Nanobody design against a Burkholderia CS1 type fimbrial major subunit

The target is the CS1 type fimbrial major subunit from the Burkholderia cepacia complex, or possibly one domain of it. The binder is a 112-residue nanobody (VHH), numbered sequentially along its chain and not by an antibody scheme. Every structure here, like every gain, loss or lack of change in binding, is a computed estimate and not a measurement.

Target sequence: MTTKRIMLAIGAVTMTMAGLAHADTTSQTINIRADVPSGSSYIQPLDGWNAHTNVKFNYDVFSKKLQAPQPIALQMQNDQGGGKGGVINASLAEPAVLSDGTSGDDIPVAVTISSKSVPTAVTLTTTPQPIYNDAAGAVNNGSLAMSADASKTPNLGTHYEGTVDLVFDFQPATSS

Starting nanobody: EVQLVESGGGLVQAGGSLRLSCVASGIISSTDALAWYRQPPGNERDWVATILGGKTYYADSVKGRFTVSRDNAKNTLYLQMNSLEPEDTATYYCWDFDEGIWGQGTLVTVSS

Folding the sequences together gives this model.
């Protein structure tokens, strides 16, 4: 089992947050059986994480709401070798929010992923959910979308920022 | 280069119907996996419908009112929208899973 952690900065942020690069097999302390895969397991934007390090929501004067950024096109694969694929589960390490630094009301951010093998929108929570399930381990394109909670009215004249901390878990197709 | 071009948007009164088209052009490896999304004013791009290998999938908010279909001879994805409501007002986008690309969108405005 290999876990990758990727961090996206959201909001009107001038700071750059580099996503965690996959450097090696992530070791889990609880009940991990590590089989070395002979294939390829990854998830990334089509143009790389660096192009999406800073994501900006814009204020829409007419609706008085934060405008969602354009979705990010993704490419993903869980190829376990030998013609076998797998599942990619996704979760948020913590709830995604935009904060103005003032106490009280953060603006929740919904994060949604789709892929060819899971072709409906999957809204992420802190509980892992499958976003890729390809028995042959084919490359899937997909999308990552973010939206600010429309029930919250942002404070005018302030700066909102936050992070989205994504966790991906790669499993073989036959898990018990 | 593959491009997706949406059309058929416009102004319609509540209860009306529109049919959107998404035409794929250029050198295409596949048109088997296509979807419609929409972005209402106020910043949500929501999934609407997917067609994948002849199977269709719909968001709960549009089931029974919207029908996705494809004309294989024309490489065209359609979205038939019936019983339109003001909440359906949005820019509608076509997405191609195999090419990993979006169209530029077509605006639908539903007036009461």
């Amino acid at each position: 089992m290999t876990t990758k952690r990727i961090m996206l900065a959201i909001g009107a942020v001038t700071m750059t947050m580099a996503g965690l690069a996959h450097a090696d097999t992530t070791s889990q302390t609880i009940n991990i059986r590590a089989d070395v895969p002979s294939g390829s397991s990854y998830i990334q934007p089509l143009d790389g994480w660096n192009a999406h390090t800073n994501v900006k929501f814009n204020y829409d004067v007419f609706s008085k709401k934060l405008q969602a950024p354009q979705p990010i096109a993704l490419q993903m694969q869980n190829d376990q070798g030998g013609g076998k694929g797998g599942v990619i589960n996704a979760s948020l390490a913590e709830p995604a929010v935009l904060s103005d630094g003032t106490s009280g009301d953060d603006i929740p951010v919904a994060v949604t992923i789709s892929s060819k093998s899971v072709p409906t929108a999957v809204t992420l929570t802190t509980t892992p959910q499958p976003i890729y399930n390809d028995a042959a381990g084919a490359v899937n394109n997909g999308s990552l979308a973010m939206s600010a909670d429309a029930s919250k009215t942002p404070n005018l004249g302030t700066h909102y920022e936050g992070t989205v901390d994504l966790v991906f878990d790669f499993q073989p197709a036959t898990s018990s | 280069e593959v491009q997706l071009v949406e059309s058929g948007g416009g102004l319609v009164q509540a209860g009306g119907s529109l049919r959107l088209s998404c035409v794929a052009s250029g050198i295409i490896s596949s048109t088997d996996a296509l979807a419609w999304y929409r972005q209402p004013p106020g910043n949500e791009r929501d999934w609407v419908a997917t067609i994948l290998g002849g199977k269709t999938y719909y968001a709960d908010s549009v089931k029974g009112r919207f029908t996705v279909s494809r004309d294989n001879a024309k490489n065209t994805l359609y979205l038939q929208m019936n019983s339109l409501e003001p909440e359906d007002t949005a820019t509608y986008y076509c997405w191609d899973f195999d090419e990993g690309i979006w169209g530029q969108g077509t605006l639908v405005t539903v007036s009461s």

The site combines target strand residues, including S114, S115 and N141 to S143, with loop residues such as Q70, P71, K116 and P119 to A121. In the starting model, the binder's CDR3 places F97 and D98 by target K116 and N141, while its CDR2 faces K116, P119 and T120. Binder framework residues, among them Y37, E44, R45, W47 and W102, extend the interface. Each candidate is made from the best design so far and compared with it.

Candidate 1. With Y57R, predicted binding is weaker. Binder Y57, in CDR2, rests against target P119 and T120, and the arginine variant has no reliable modelled placement. An aromatic ring makes a good flat partner for proline, which a flexible, charged chain probably imitates poorly.

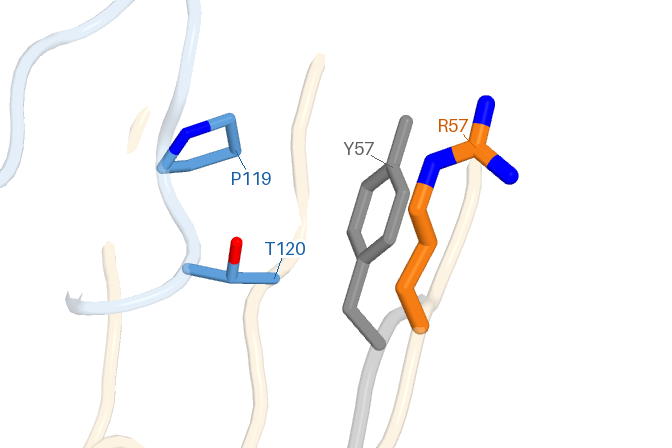
Y57R beside target P119 and T120, with the old side chain gray, the new one orange and target residues blue. Dashes in these pictures mark polar contacts in a single prediction; only those that persist from model to model count as bonds in the text.

Candidate 2. The pair Y57V and D98E is predicted to bind worse. Valine removes the ring lying on target P119 and T120. Glutamate keeps the charge of binder D98, which forms a salt bridge with target K116 and a backbone hydrogen bond with N141, but holds it farther out. The variant's position is uncertain, and either substitution could be responsible.

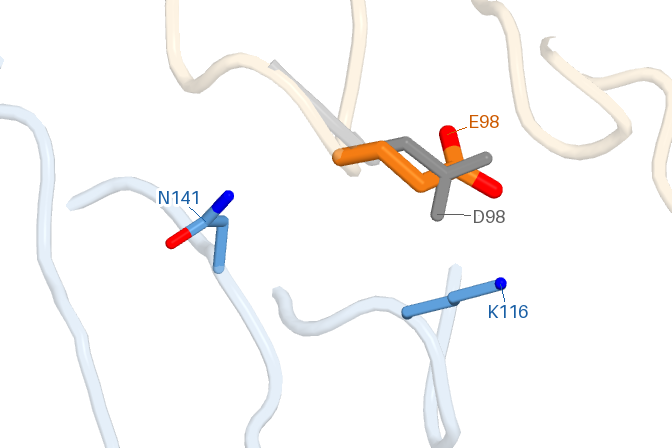
D98E near target K116 and N141, with the variant overlaid on the earlier design's pose.

Candidate 3. L52F with F97S comes out behind in the prediction. Binder L52 touches target K116, while F97 covers S114, S115, K116 and P119 and hydrogen bonds to N141 through its backbone. No dependable complex emerges. Serine would leave most of that surface uncovered, though its effect cannot be separated from that of L52F.

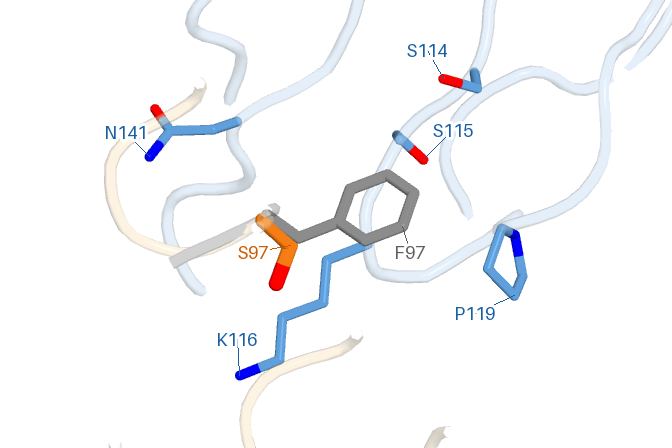
F97S, superimposed on the earlier design's pose, with target S114, S115, K116, P119 and N141.

Candidate 4. Predicted affinity is lower for F97L with D98N, and the model cannot settle on a binding arrangement. These neighboring CDR3 residues both meet target K116. Leucine is less broad than phenylalanine, and asparagine lacks the charge needed for a salt bridge, so either or both may loosen the hold on this lysine.

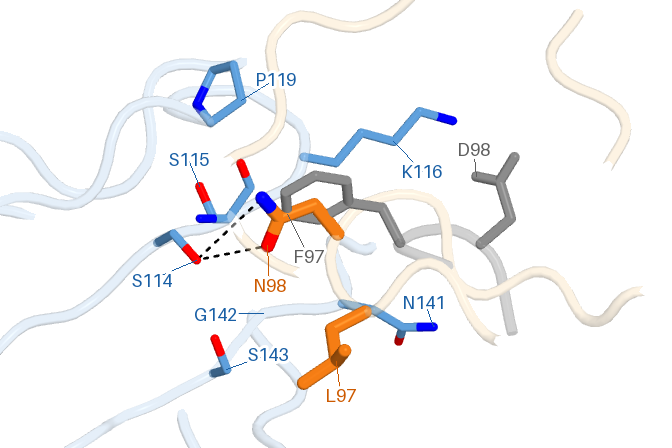
F97L and D98N with target S114 to K116, P119 and N141 to S143.

Candidate 5. G100A is computed to be favorable. In CDR3, the glycine only grazes target L46, A73 and N141, whereas alanine sits against N141. The added methyl may fill a small gap, and alanine also restricts a backbone that glycine leaves flexible. The gain comes even though binder R45 loses its hydrogen bond to target Q70 and binder W95 its contact with N141. G100A is carried forward.

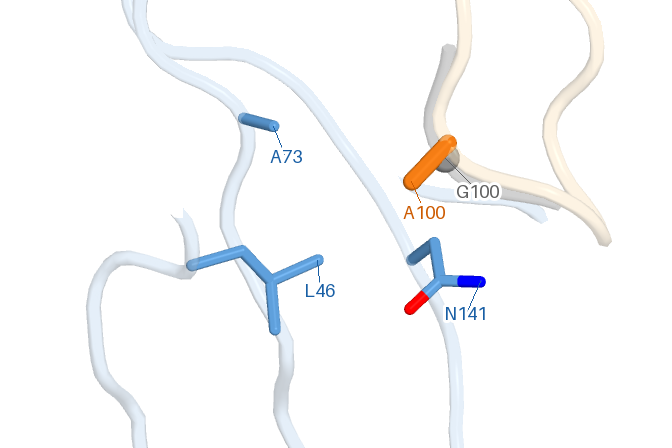
G100A with target L46, A73 and N141.

Candidate 6. Together, T50A and L52F make predicted binding much stronger. In CDR2, alanine gives up the threonine's hydrogen bond to the backbone of target P119 but still touches that proline, and phenylalanine meets K116 as leucine did. Binder W47 now hydrogen bonds to the P119 backbone, and binder E44 to the backbone of target A68. A smaller residue 50 may let W47 take over the bond, but neither substitution is tested alone. Both are kept in the best design so far.

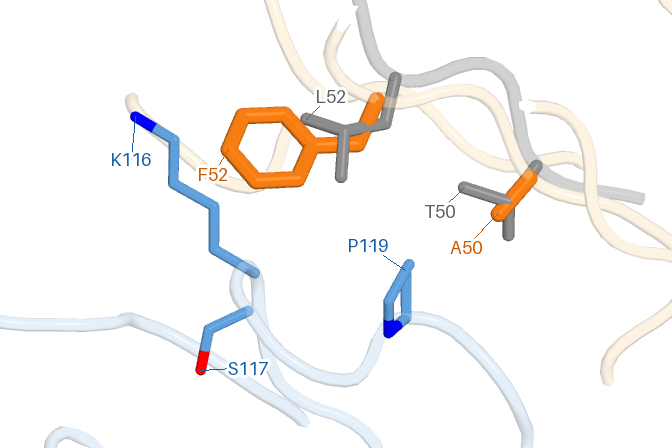
L52F and T50A with target K116, S117 and P119.

Candidate 7. S30D is predicted to bind far worse. Binder S30, in CDR1, has no persistent contact with the target, yet the aspartate variant cannot be placed with confidence. The contacts do not explain this result.

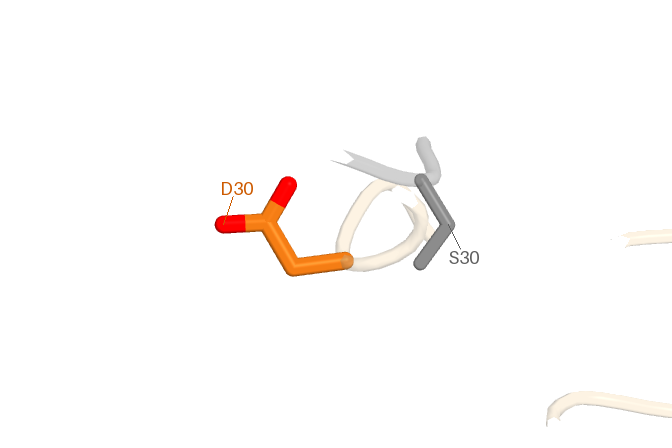
S30D laid onto the earlier design's pose, with no target residue near enough to draw.

Candidate 8. F97S on its own comes out far behind in the prediction, with no trustworthy bound structure. In the best design so far, the binder's F97 ring spans target S115, K116, P119 and G142. Serine could still make the backbone hydrogen bond to N141, so the loss probably reflects the missing ring. It also suggests that F97S contributed to the result of candidate 3.

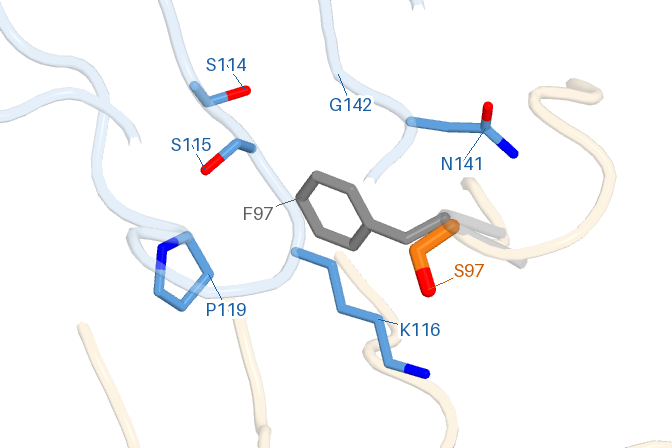
F97S overlaid on the earlier design's pose, among target S114 to K116, P119, N141 and G142.

Candidate 9. For F97L alone, predicted affinity is much lower, and the binding geometry is again unresolved. Leucine preserves the nonpolar character of the side chain facing target S115, K116, P119 and G142. Hydrophobicity therefore seems insufficient here, and the flat shape and reach of phenylalanine appear to matter.

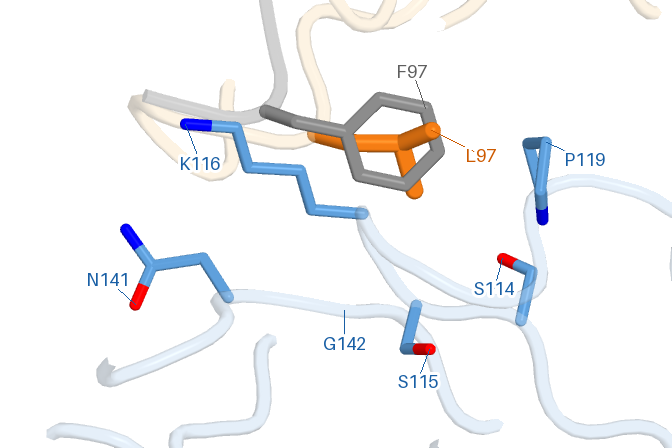
F97L with target S114 to K116, P119, N141 and G142.

Candidate 10. Combining S29T with A100G is computed to be strongly unfavorable and leaves the complex ill defined. Binder S29, in CDR1, makes no lasting target contact, while the return to glycine removes the methyl that meets target N141. The direction agrees with candidate 5, although S29T may share responsibility.

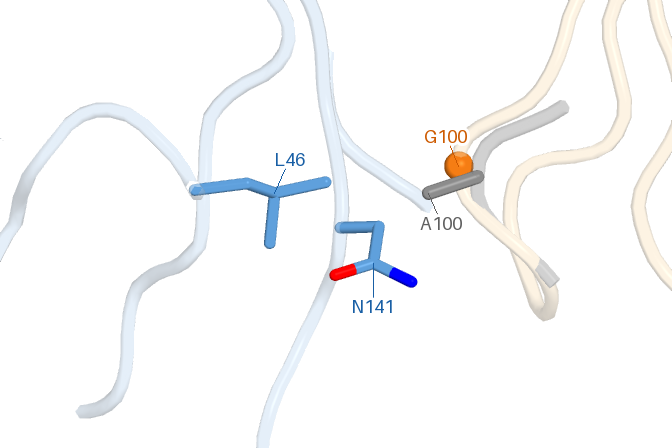
A100G with target L46 and N141.

Candidate 11. A50P with F97L gives much weaker predicted binding. Binder A50 touches target P119, and a proline in its place would remove a backbone NH and could distort the start of CDR2. The model offers no firm placement to check this against. Since F97L causes a large loss by itself, little can be concluded about the proline.

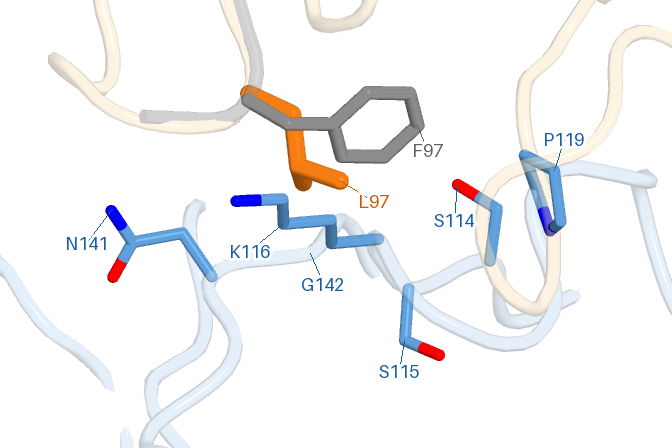
F97L on the earlier design's pose, with target S114 to K116, P119, N141 and G142.

Candidate 12. The variant carrying A50K and Y57F is predicted to bind much worse, and its orientation on the target is uncertain. Both binder positions contact target P119, with Y57 also reaching T120. Phenylalanine retains the ring and drops only the hydroxyl, whereas lysine puts a long, charged chain where a methyl sat. Crowding at position 50 is a plausible cause, but Y57F is not cleared.

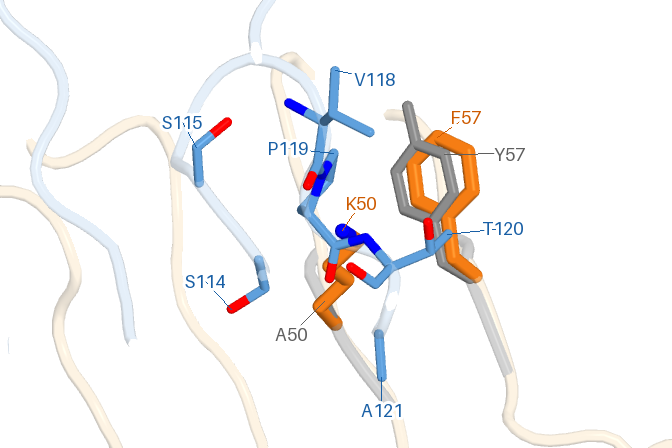
A50K and Y57F superimposed on the earlier design's pose, with target S114, S115 and V118 to A121.

Candidate 13. T31D with F52V comes out ahead in the prediction. Binder residue 31, in CDR1, has no stable target contact as either threonine or aspartate. Residue 52 changes partners, from target K116 as phenylalanine to P119 as valine. A compact nonpolar side chain may suit the proline surface, and the extra negative charge might help near K116 from a distance, but their shares are unknown. Both substitutions are carried forward.

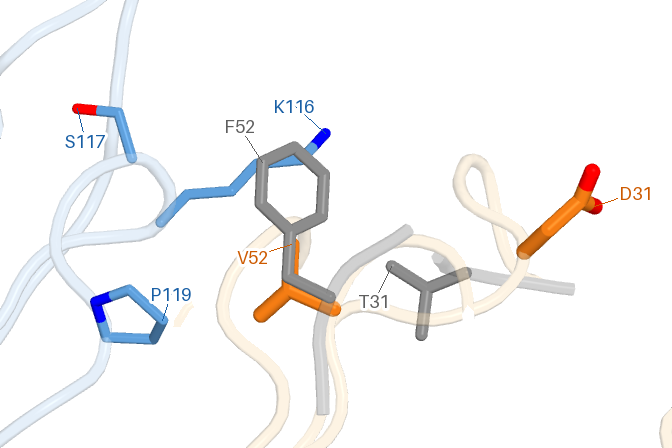
F52V and T31D with target K116, S117 and P119.

Candidate 14. Predicted affinity falls sharply with F97L and D98Y, and no convincing complex is found. Binder D98 lies against target K116 as well as pairing with its charge. Tyrosine cannot form that salt bridge, and it adds bulk. Because F97L was already costly alone, the price of changing D98 remains open.

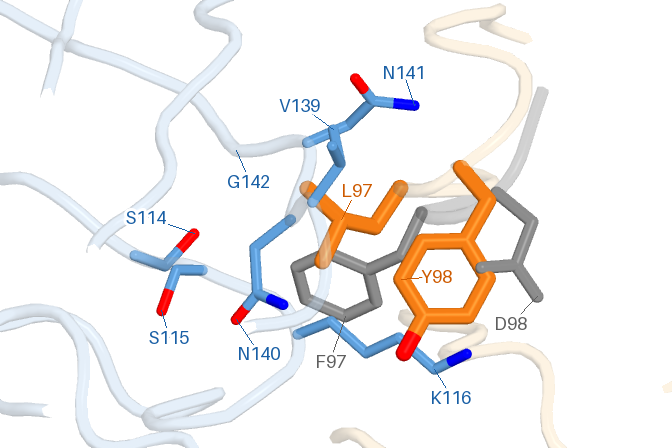
F97L and D98Y overlaid on the earlier design's pose, with target S114 to K116 and V139 to G142.

Candidate 15. Y57R, now made in the updated design, is computed to be very unfavorable. This time the complex can be read: arginine still touches target P119 but loses T120. Hydrogen bonds also disappear between binder Y37 and target S143, the binder N43 backbone and target Q67, and binder E44 and the target A68 backbone. The tyrosine may thus help set the angle of the whole nanobody, which would fit candidate 1.

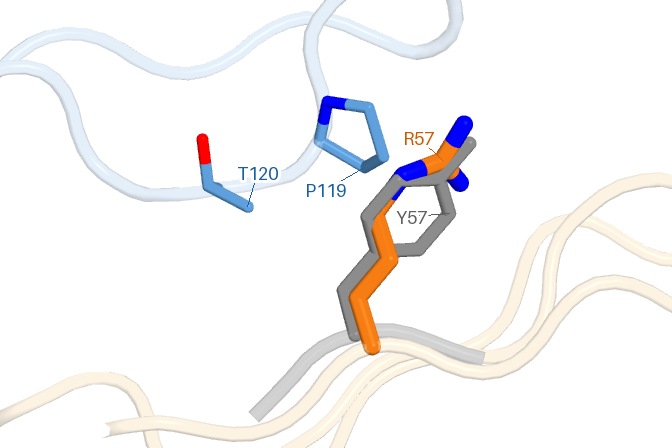
Y57R with target P119 and T120.

Candidate 16. F97V with D98N is predicted to bind far worse, leaving the nanobody without a well-defined position. Valine has even less reach than leucine across target S115, K116, P119 and G142, and asparagine removes the charge that pairs with K116. As in candidate 4, the two effects cannot be told apart.

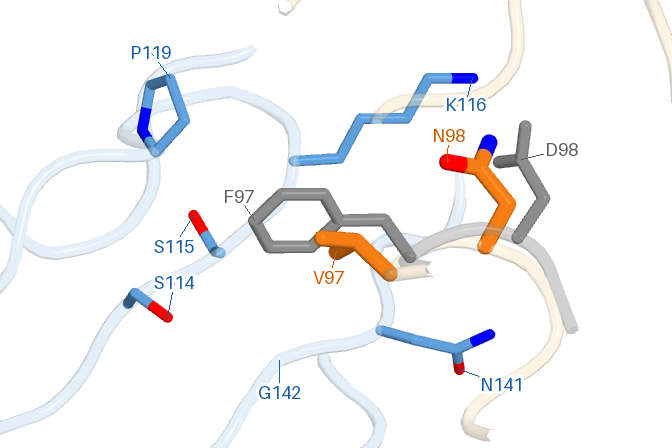
F97V and D98N laid onto the earlier design's pose, with target S114 to K116, P119, N141 and G142.

Candidate 17. With S30Y and F97W, predicted binding is much weaker. Binder S30 brushes target K116, while tyrosine there finds no consistent partner. Tryptophan keeps the contacts with S115, K116 and P119 and the backbone hydrogen bond to N141, but loses G142. Binder Y37 also loses its hydrogen bond to target S143, and binder E44 lets go of target A68. The larger ring may shift the nanobody, although S30Y could contribute, as S30D was costly alone.

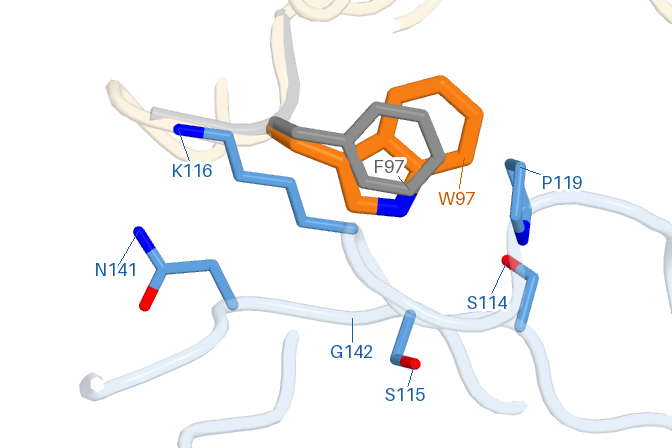
F97W with target S114 to K116, P119, N141 and G142.

The best design overall is candidate 13, which differs from the start by T31D, T50A, L52V and G100A. It is predicted to bind far better than the starting nanobody, and its interface is modelled with confidence.

Final nanobody: EVQLVESGGGLVQAGGSLRLSCVASGIISSDDALAWYRQPPGNERDWVAAIVGGKTYYADSVKGRFTVSRDNAKNTLYLQMNSLEPEDTATYYCWDFDEAIWGQGTLVTVSS

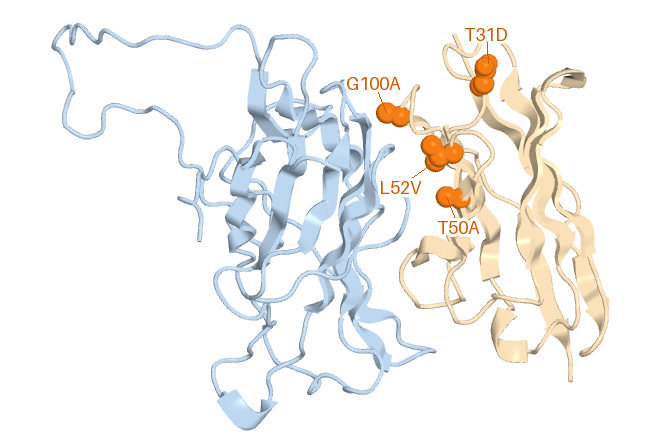
The whole final complex, with the target pale blue, the binder pale orange and side chains that differ from the start as orange spheres.

Against this target, the predictions favor rings on the surface around K116, P119 and T120. Binder position 97 does best as phenylalanine, spanning target S115, K116, P119 and G142, and position 57 as tyrosine, lying on P119 and T120. Aspartate at binder position 98 complements K116 and is worth retaining, though it is never changed alone. Alanine is favored over glycine at position 100, against target N141. Small nonpolar residues at 50 and 52 appear to suit P119, but alanine and valine there, like aspartate at 31, are supported only as members of pairs.

The binder's framework carries the rest of the modelled interface: Y37 hydrogen bonds to target S114 and S143, N43 to Q67, E44 to the backbone of A68 and A148, and W47 to the backbone of P119, while R45 and W102 rest on P71. The predictions argue against serine or leucine at binder position 97, arginine at 57 and aspartate at 30. With less certainty, they also disfavor valine or tryptophan at 97, a long, charged side chain at 50, and loss of the negative charge at 98.